How does a protein grip a surface made of aromatic rings, small side chains and stretches of loop backbone? That is the problem posed by this site on a bacterial cyclophilin TM1367-like domain-containing protein. Nonpolar surface generally pays off when buried, while polar groups need new hydrogen-bond partners once their water is stripped away. The binder here is a 124-residue nanobody. All structures and binding effects below are computed rather than measured.

Target sequence: MPTITIHIGTQTYEADLYEGKGPMAFYNSLPQEIRMSRWGDEFYGSCSAPVKEDATLRDLYEVGEIAFWPPGNAFCIFFGPTPASSDARPRMASPGVPLGKIKGDTSGLRQLGSSVKATVKKKE

Starting nanobody: QVQLVESGGGLVQAGGSLRLSCAASGRTSSIGAMGWFRRAPGKEREFVAWISRSGRNTFYTDSVKGRFTISRDHAKNTVSLQMNSLRPEDTAVYYCAASGLRRIDQFYYGYDYWGQGTRVTVSA

The predicted pose of the binder on its target:
């Protein structure tokens, strides 16, 4: 199971990637430096991963999940509801490709501001 | 404390346009971000568009991007949805929603206020 490290602001997280072509394409594109914007309890930022849409597309996510949003070529981190949510569950603006899930508590992400730099690497 | 009332719905042929309006009344100074949702027959309410409190940032679900435009007028306490190039799949009841001010920045995000909806029917 591929694992990645996400350095975002002054915080560090580890995530396990799901199986499949999308998560592997993202993994193989690392390392990347991604300028991320805040949208509710989501950070998203354009990246250069060649993730293709497939049958895993969904717009409903869990707290701690990471995903790829095709319209923006964006890496996404969910840690709570977004402006697209109609309840407490995270929701992407339109269907995206699930990539994986951050291990442990993500509540610290709420302390970050509206714009932040993330460095995403394969975990050695 | 805040009431939202939608207007501008109706029957239109495919390819046509409609402009929805959402008027806010009551304690409107406490309104943060605003959005539009829609519910097609037999389906769950889905996200359509979002606009920040300042009006400078917007987000759209992919199926309406390029065709719909959300805007707001703080002097009139309204948010509008200009819907162009309408398709039969846009047929739904459209709901306006607004968040409280403290939830707009970087904390828990959800909508405190919802309108009753306005019906849009797009005929082939």
């Amino acid at each position: 199971m591929p694992t990645i490290t996400i350095h975002i602001g002054t915080q560090t997280y580890e995530a396990d990637l799901y199986e499949g072509k999308g998560p592997m394409a993202f993994y193989n594109s690392l390392p990347q430096e991604i300028r991320m914007s805040r949208w509710g309890d989501e950070f998203y930022g354009s990246c250069s991963a060649p993730v293709k849409e497939d049958a895993t597309l969904r717009d409903l996510y869990e707290v701690g999940e990471i995903a790829f949003w095709p319209p923006g070529n964006a890496f996404c981190i969910f840690f709570g509801p977004t402006p697209a949510s109609s309840d407490a569950r995270p929701r992407m603006a339109s269907p995206g490709v699930p990539l994986g899930k951050i291990k442990g508590d993500t509540s610290g992400l709420r302390q970050l501001g509206s714009s932040v730099k993330a460095t995403v690497k394969k975990k050695e | 404390q805040v009431q939202l009332v939608e207007s501008g719905g109706g029957l239109v042929q495919a390819g046509g346009s409609l402009r929805l309006s959402c008027a806010a009344s009551g304690r409107t100074s406490s309104i943060g971000a605003m959005g539009w949702f829609r519910r097609a027959p037999g389906k769950e309410r889905e996200f359509v568009a979002w606009i920040s409190r300042s009006g400078r940032n917007t987000f759209y679900t992919d199926s309406v991007k390029g065709r719909f435009t959300i805007s707001r007028d703080h002097a009139k306490n309204t948010v509008s949805l200009q819907m162009n190039s309408l398709r039969p799949e846009d047929t739904a009841v459209y709901y306006c929603a607004a968040s409280g001010l403290r939830r707009i920045d970087q904390f828990y995000y959800g909508y405190d206020y919802w309108g009753q909806g306005t019906r849009v029917t797009v005929s082939a």

Numbering runs sequentially along each chain, without an antibody scheme. The target's strands supply Arg38, Trp39, Tyr44 and Trp69, and its loops supply Pro81 through Ala88, Ala93 and Ser94. The nanobody initially meets this surface with framework residues Phe47 and Asp62, Trp50 and Phe59 of the CDR2 binding loop, and Tyr108 and Tyr111 of CDR3. Each variant is built on and compared with the baseline, the best design so far.

## Variant 1: W50F/F59Y

In silico, W50F/F59Y should sharply lower affinity for the target. In CDR2, Trp50 rests against the target's Trp39 and Pro83, while Phe59 meets its Trp39, Tyr44, Trp69 and Ala93. The variant has no reliable bound structure. A smaller ring at 50 or a hydroxyl in the largely nonpolar surroundings of 59 could be responsible.

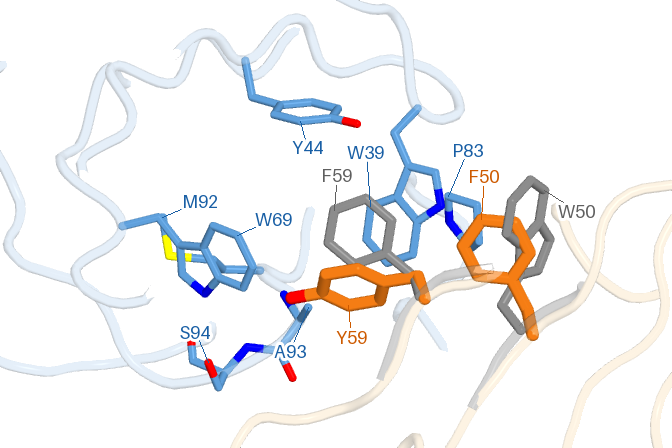
W50F/F59Y laid onto the baseline pose, with old side chains gray, new ones orange and target residues, including Trp39, Tyr44, Trp69 and Pro83, blue. These views use one predicted model apiece and draw its polar contacts as dashes; only those that persist from model to model count as bonds in the text.

## Variant 2: W50T/Y108F

With W50T/Y108F in place, the target is predicted to be engaged far worse than by the baseline. Threonine offers much less surface to the target's Trp39 and Pro83, and CDR3's Tyr108, which lies against target Pro81, loses its hydroxyl. The first change is chemically more drastic, but the modelled complex is too uncertain to assign blame.

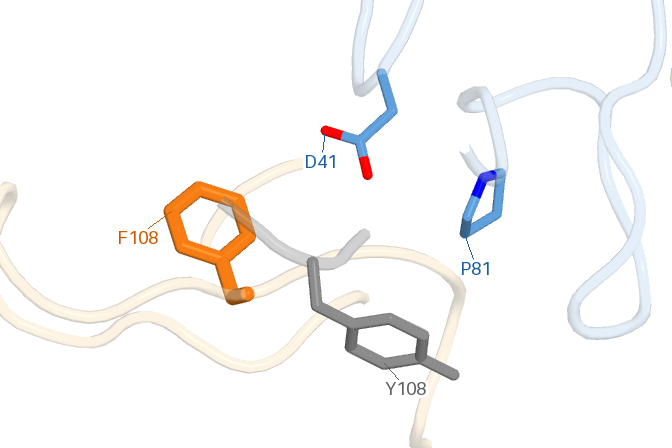
Y108F laid onto the baseline pose beside target Asp41 and Pro81.

## Variant 3: F107K/Y108K/Y109H

The computed binding call for F107K/Y108K/Y109H is a large loss. In the baseline's CDR3, Phe107 grazes target Asp41, Tyr108 contacts target Pro81, and Tyr109 has no lasting partner. The variant cannot be placed reliably, and these modest contacts do not explain so large a drop.

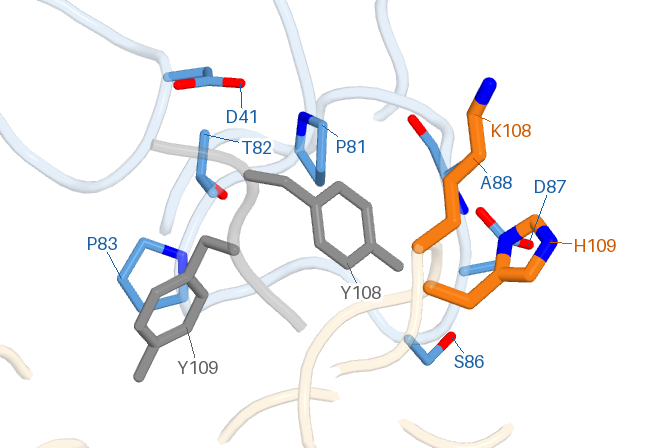
Y108K/Y109H overlaid on the baseline pose, with target Asp41, Pro81, Pro83 and Asp87.

## Variant 4: W50Y/F59T/Y108S

When it comes to W50Y/F59T/Y108S, predicted binding gets much worse. All three side chains shrink: two that cover target Trp39 and its neighbors, and one that meets target Pro81. No dependable arrangement emerges, plausibly because too much nonpolar surface goes at once.

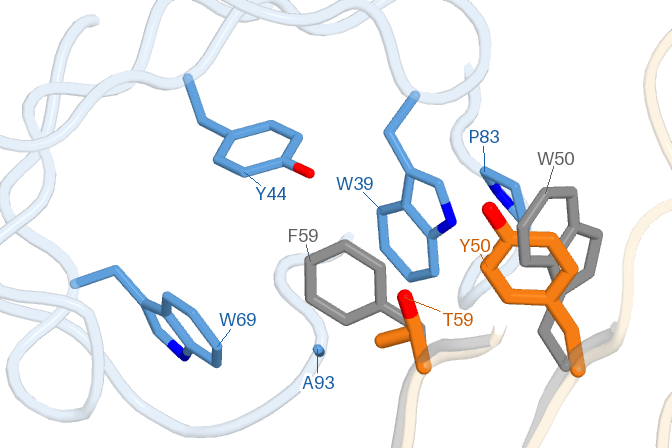
W50Y/F59T laid onto the baseline pose among target Trp39, Tyr44, Trp69, Pro83 and Ala93.

## Variant 5: W50T/L101Y

Bearing W50T/L101Y, the binder is expected to bind far less strongly, and its position on the target becomes uncertain. CDR3's Leu101 has no persistent contact to lose. Suspicion therefore falls on removing the indole ring from the target's Trp39 and Pro83, though the new tyrosine may contribute.

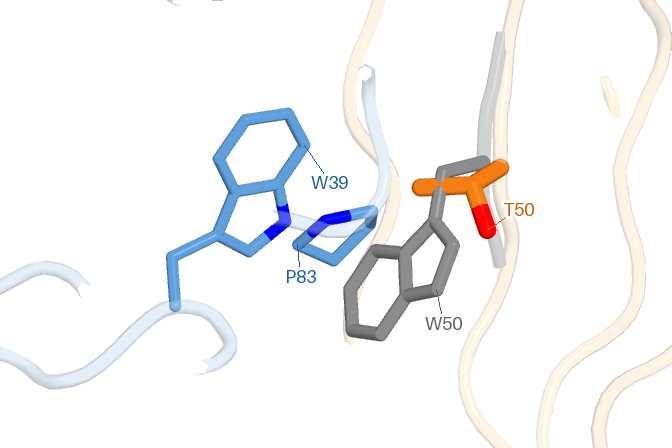
W50T overlaid on the baseline pose next to target Trp39 and Pro83.

## Variant 6: N57R/G110P

In silico, N57R/G110P should raise affinity. CDR2's Asn57 has no regular partner, whereas the longer arginine hydrogen-bonds to the target's Arg38 backbone and to its Tyr44. Arginine's reach and hydrogen-bond donors suit these strand residues.

At CDR3 position 110, neither glycine nor proline holds a steady contact here, although proline may stiffen the loop. Binder Tyr108 also stops packing against target Pro81. The credit cannot be divided, and both changes enter the baseline.

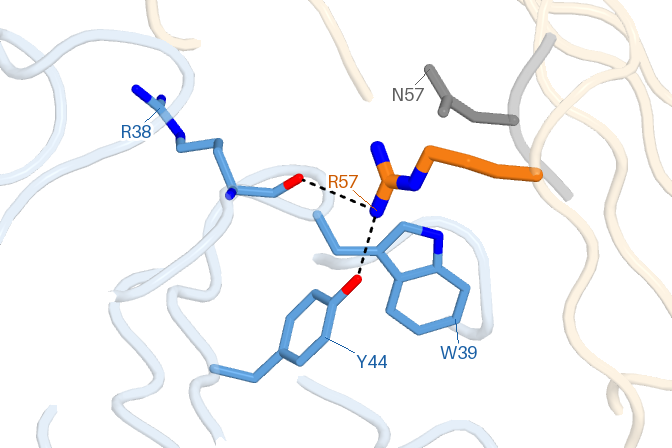
N57R with target Arg38, Trp39 and Tyr44.

## Variant 7: W50T/Q106D

With W50T/Q106D in place, modelled engagement is far poorer than the new baseline's, with no trustworthy bound structure. CDR3's Gln106 only brushes target Asp41, though an aspartate there might be repelled. The binder also gives up Trp50's contact with the target's Trp39 and Pro83 again.

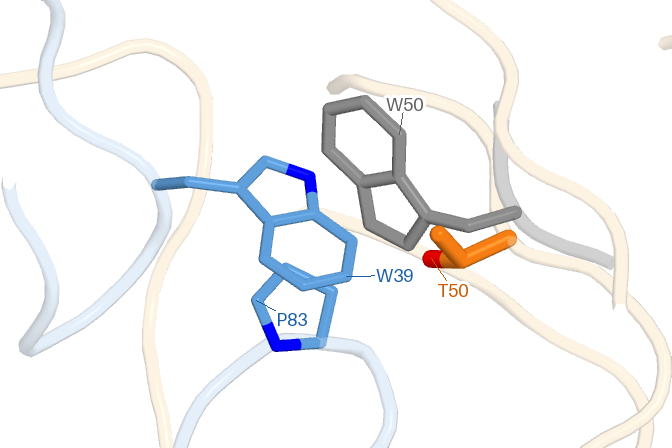
W50T shown with target Trp39 and Pro83.

## Variant 8: Q106D/Y111I

The prediction for Q106D/Y111I is a large loss of binding. CDR3's Tyr111 both lies against target Pro83 and hydrogen-bonds to its backbone, and an isoleucine side chain has neither ring nor hydroxyl. The complex is unresolved, so the added charge near target Asp41 remains another possible cause.

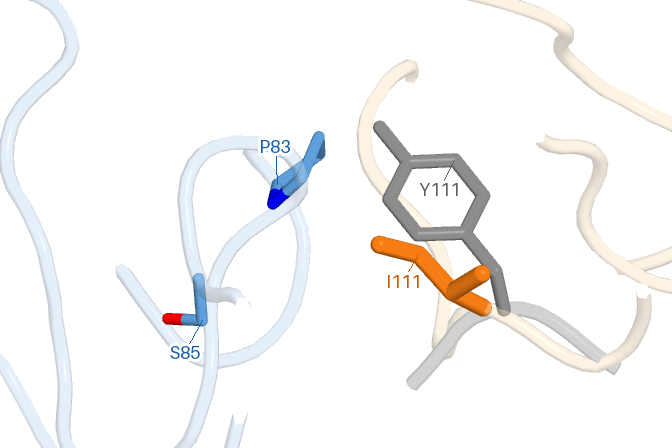
Y111I laid onto the baseline pose beside target Pro83 and Ser85.

## Variant 9: F59S/Y108I

For F59S/Y108I, computed binding gets much worse, and no convincing placement results. Binder Tyr108 only skims target Gly40 in this baseline. The likelier cost is at 59, where a small, polar serine replaces the ring nestled among the target's Trp39, Tyr44, Trp69 and Ala93.

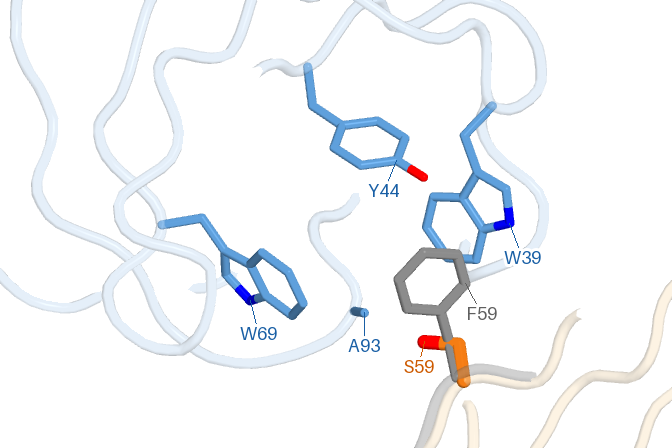
F59S overlaid on the baseline pose with target Trp39, Tyr44, Trp69 and Ala93.

## Variant 10: W50L/Y109I

Bearing W50L/Y109I, the binder is predicted to hold the target much less strongly. The changes remove Trp50 from the target's Trp39 and Pro83, and Tyr109 from its current contact with target Gly40. The new contacts cannot be read reliably, but both replacements are hydrophobic, which suggests that shape matters as well as greasiness.

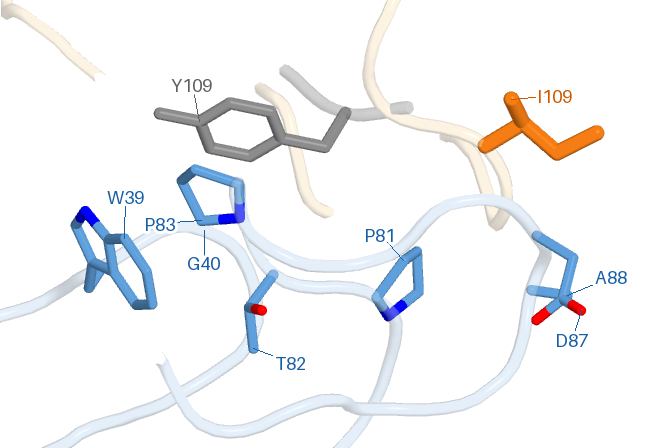
Y109I laid onto the baseline pose, with target Trp39, Gly40, Pro81 and Pro83.

## Variant 11: D105N/Y109F

In silico, D105N/Y109F should improve affinity. In CDR3, Asp105 lightly touches target Arg110 and Tyr109 rests on target Gly40, yet neither replacement keeps a steady contact. Instead, binder Pro110 gains packing against target Pro81. Removing a charge and a hydroxyl may let the loop settle differently, though the contacts give only a partial explanation. Both changes carry forward.

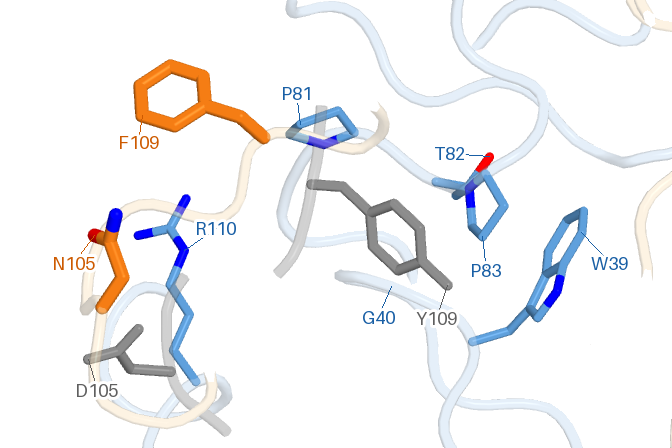
D105N/Y109F with target residues including Gly40, Pro81, Pro83 and Arg110.

## Variant 12: R57Y/F59N

With R57Y/F59N in place, the target is expected to be held far more weakly than by the baseline. CDR2 loses the arginine that bonds to target Arg38 and Tyr44, while a polar amide replaces the ring facing the target's aromatic cluster. Either could explain why no credible complex appears.

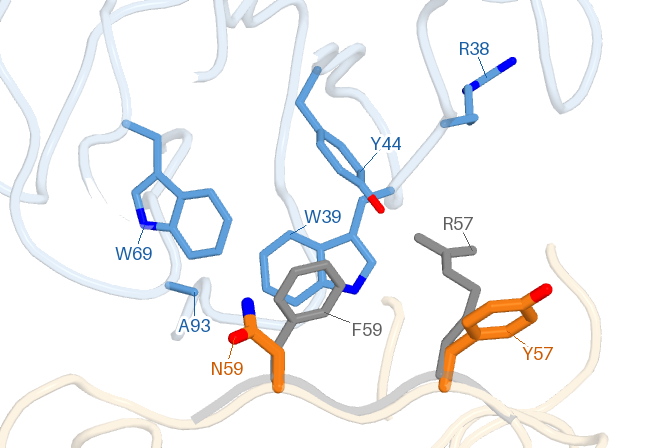
R57Y/F59N overlaid on the baseline pose with target Arg38, Trp39, Tyr44 and Trp69.

## Variant 13: W50T/Y108W

The computed call for W50T/Y108W is a heavy loss, with the binding geometry left uncertain. Binder Tyr108 now sits against target Gly40. A larger ring there does not appear to make up for uncovering the target's Trp39 and Pro83, and it could bring crowding of its own.

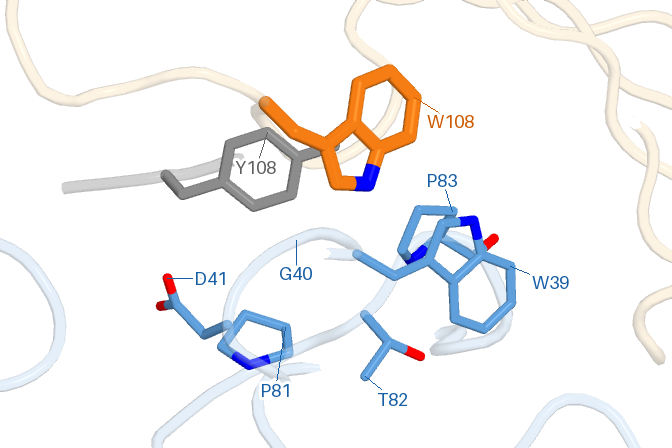
Y108W laid onto the baseline pose, with target Trp39, Gly40, Asp41 and Pro81.

## Variant 14: Q106E/Y111M

Turning to Q106E/Y111M, predicted binding gets far worse. This time the new contacts can be read. Binder position 106 trades a glancing touch on target Arg110 for one on target Arg38. Met111 only grazes target Pro83, losing tyrosine's packing and backbone hydrogen bond, and binder Pro110 loses contact with target Thr82. A loosened hold on this target loop is the likeliest explanation.

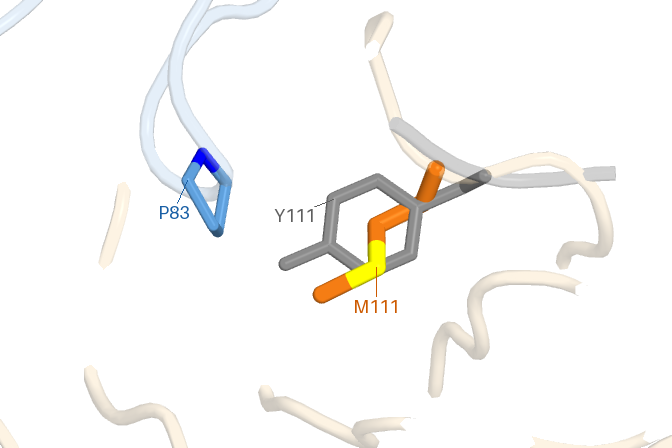
Y111M beside target Pro83.

## Variant 15: F59I/L101R/N105D

Bearing F59I/L101R/N105D, the binder is predicted to bind more strongly. Ile59 keeps the contact with target Trp39 but gives up those with its Tyr44, Trp69 and Ala93. In the nearby framework, Thr61 gains a hydrogen bond to the target's Ala93 backbone, and Asp62 exchanges its packing and hydrogen bond with target Ser94 for packing against target Pro71.

A smaller hydrophobic side chain may let the framework reseat. The CDR3 positions 101 and 105 have no stable contacts before or after, but could act indirectly. All three changes join the baseline, restoring the original Asp105.

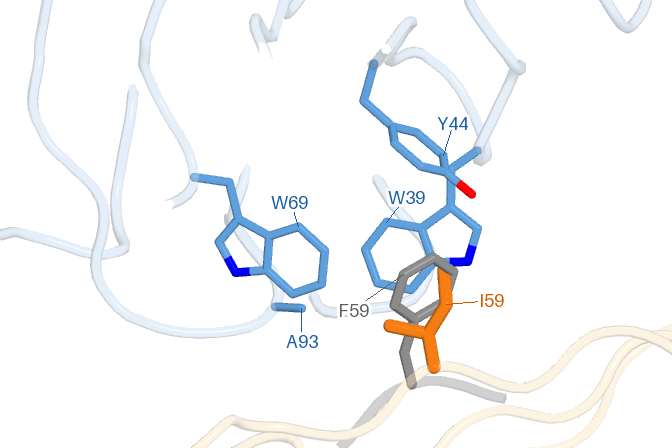
F59I among target Trp39, Tyr44, Trp69 and Ala93.

## Variant 16: W50I/R57L

In silico, W50I/R57L should greatly reduce affinity, and it yields no dependable structure for the complex. Isoleucine lacks the broad face that the binder presents to target Trp39 and Pro83. Leucine cannot reproduce arginine's hydrogen bonds to target Arg38 and Tyr44, so both changes may hurt.

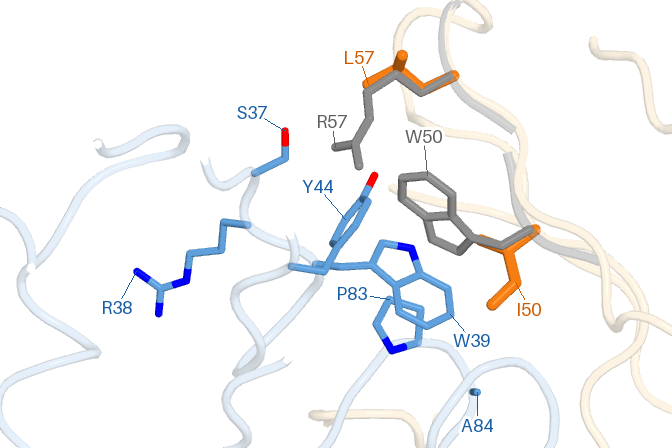
W50I/R57L overlaid on the baseline pose with target Arg38, Trp39, Tyr44 and Pro83.

## Variant 17: I59L/Y111T

With I59L/Y111T in place, modelled engagement falls far below the baseline's, and the binder has no clear placement. Leucine preserves the size of the side chain facing target Trp39 but alters its branching. Threonine keeps a hydroxyl at 111, probably on too short a stalk to reach the target's Pro83 backbone. That looks the greater disruption, though it is not tested alone.

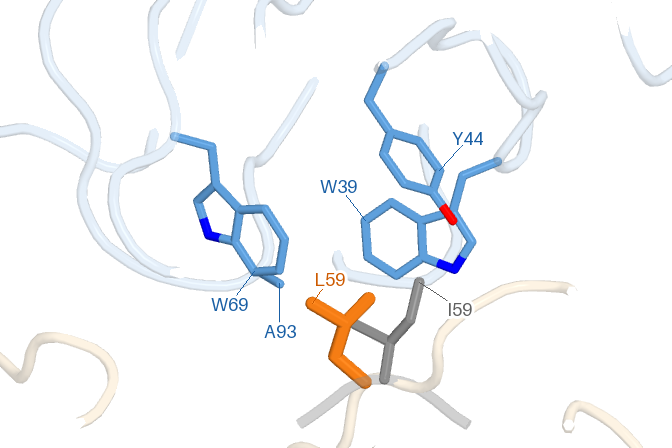
I59L with target Trp39, Tyr44, Trp69 and Ala93.

## Variant 18: Y108K/F109M

The predicted binding call for Y108K/F109M is a gain. Lys108 brushes target Pro81 just as the tyrosine does in the baseline. Phe109 has no consistent partner, but Met109 packs against target Asp87, and neighboring Pro110 picks up target Ser85. Flexible methionine may follow this loop better than a rigid ring. Both changes are kept, suggesting that variant 3's loss depends on its other changes or its different background, and not on lysine at 108 alone.

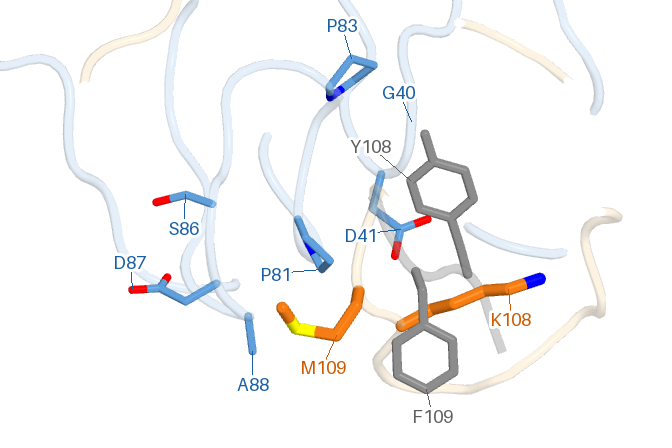
Y108K/F109M with target residues including Gly40, Pro81, Pro83 and Asp87.

## What this target wants

Variant 18 is the best design overall, with far better predicted binding than the start. Its net changes are N57R/F59I/L101R/Y108K/Y109M/G110P.

Final sequence: QVQLVESGGGLVQAGGSLRLSCAASGRTSSIGAMGWFRRAPGKEREFVAWISRSGRRTIYTDSVKGRFTISRDHAKNTVSLQMNSLRPEDTAVYYCAASGRRRIDQFKMPYDYWGQGTRVTVSA

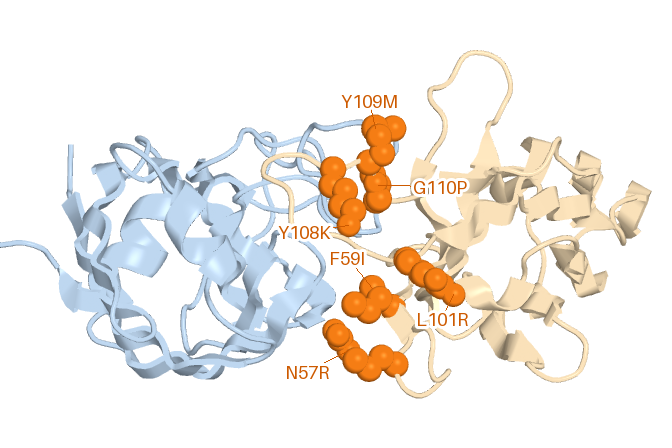
The whole final complex, with the target pale blue, the binder pale orange and side chains that differ from the start as orange spheres.

The final interface is modelled with confidence and centers on the target's Trp39 and Pro83. The predictions favor covering both with broad aromatic side chains, the binder's Phe47 and Trp50, and keeping Tyr111 to combine packing with a hydrogen bond to the target's Pro83 backbone. Every variant that replaces Trp50 or Tyr111 fares far worse, although each also carries another change.

At binder position 57, the predictions favor a long hydrogen-bond donor, arginine, reaching target Arg38 and Tyr44. At 59 they favor a nonpolar side chain against target Trp39, and it need not be aromatic. The framework completes the grip: Phe37 lies against target Ala84 and Ser85, Glu44 forms a salt bridge with target Arg91, Thr61 bonds to the target's Ala93 backbone, and Asp62 meets target Pro71.

CDR3 positions 108 to 110 allow more freedom, with lysine tolerated at 108 and methionine and proline following the target's loop. What the predictions argue against is shrinking Trp50, replacing Tyr111, removing the donors at 57, or putting a polar side chain at 59.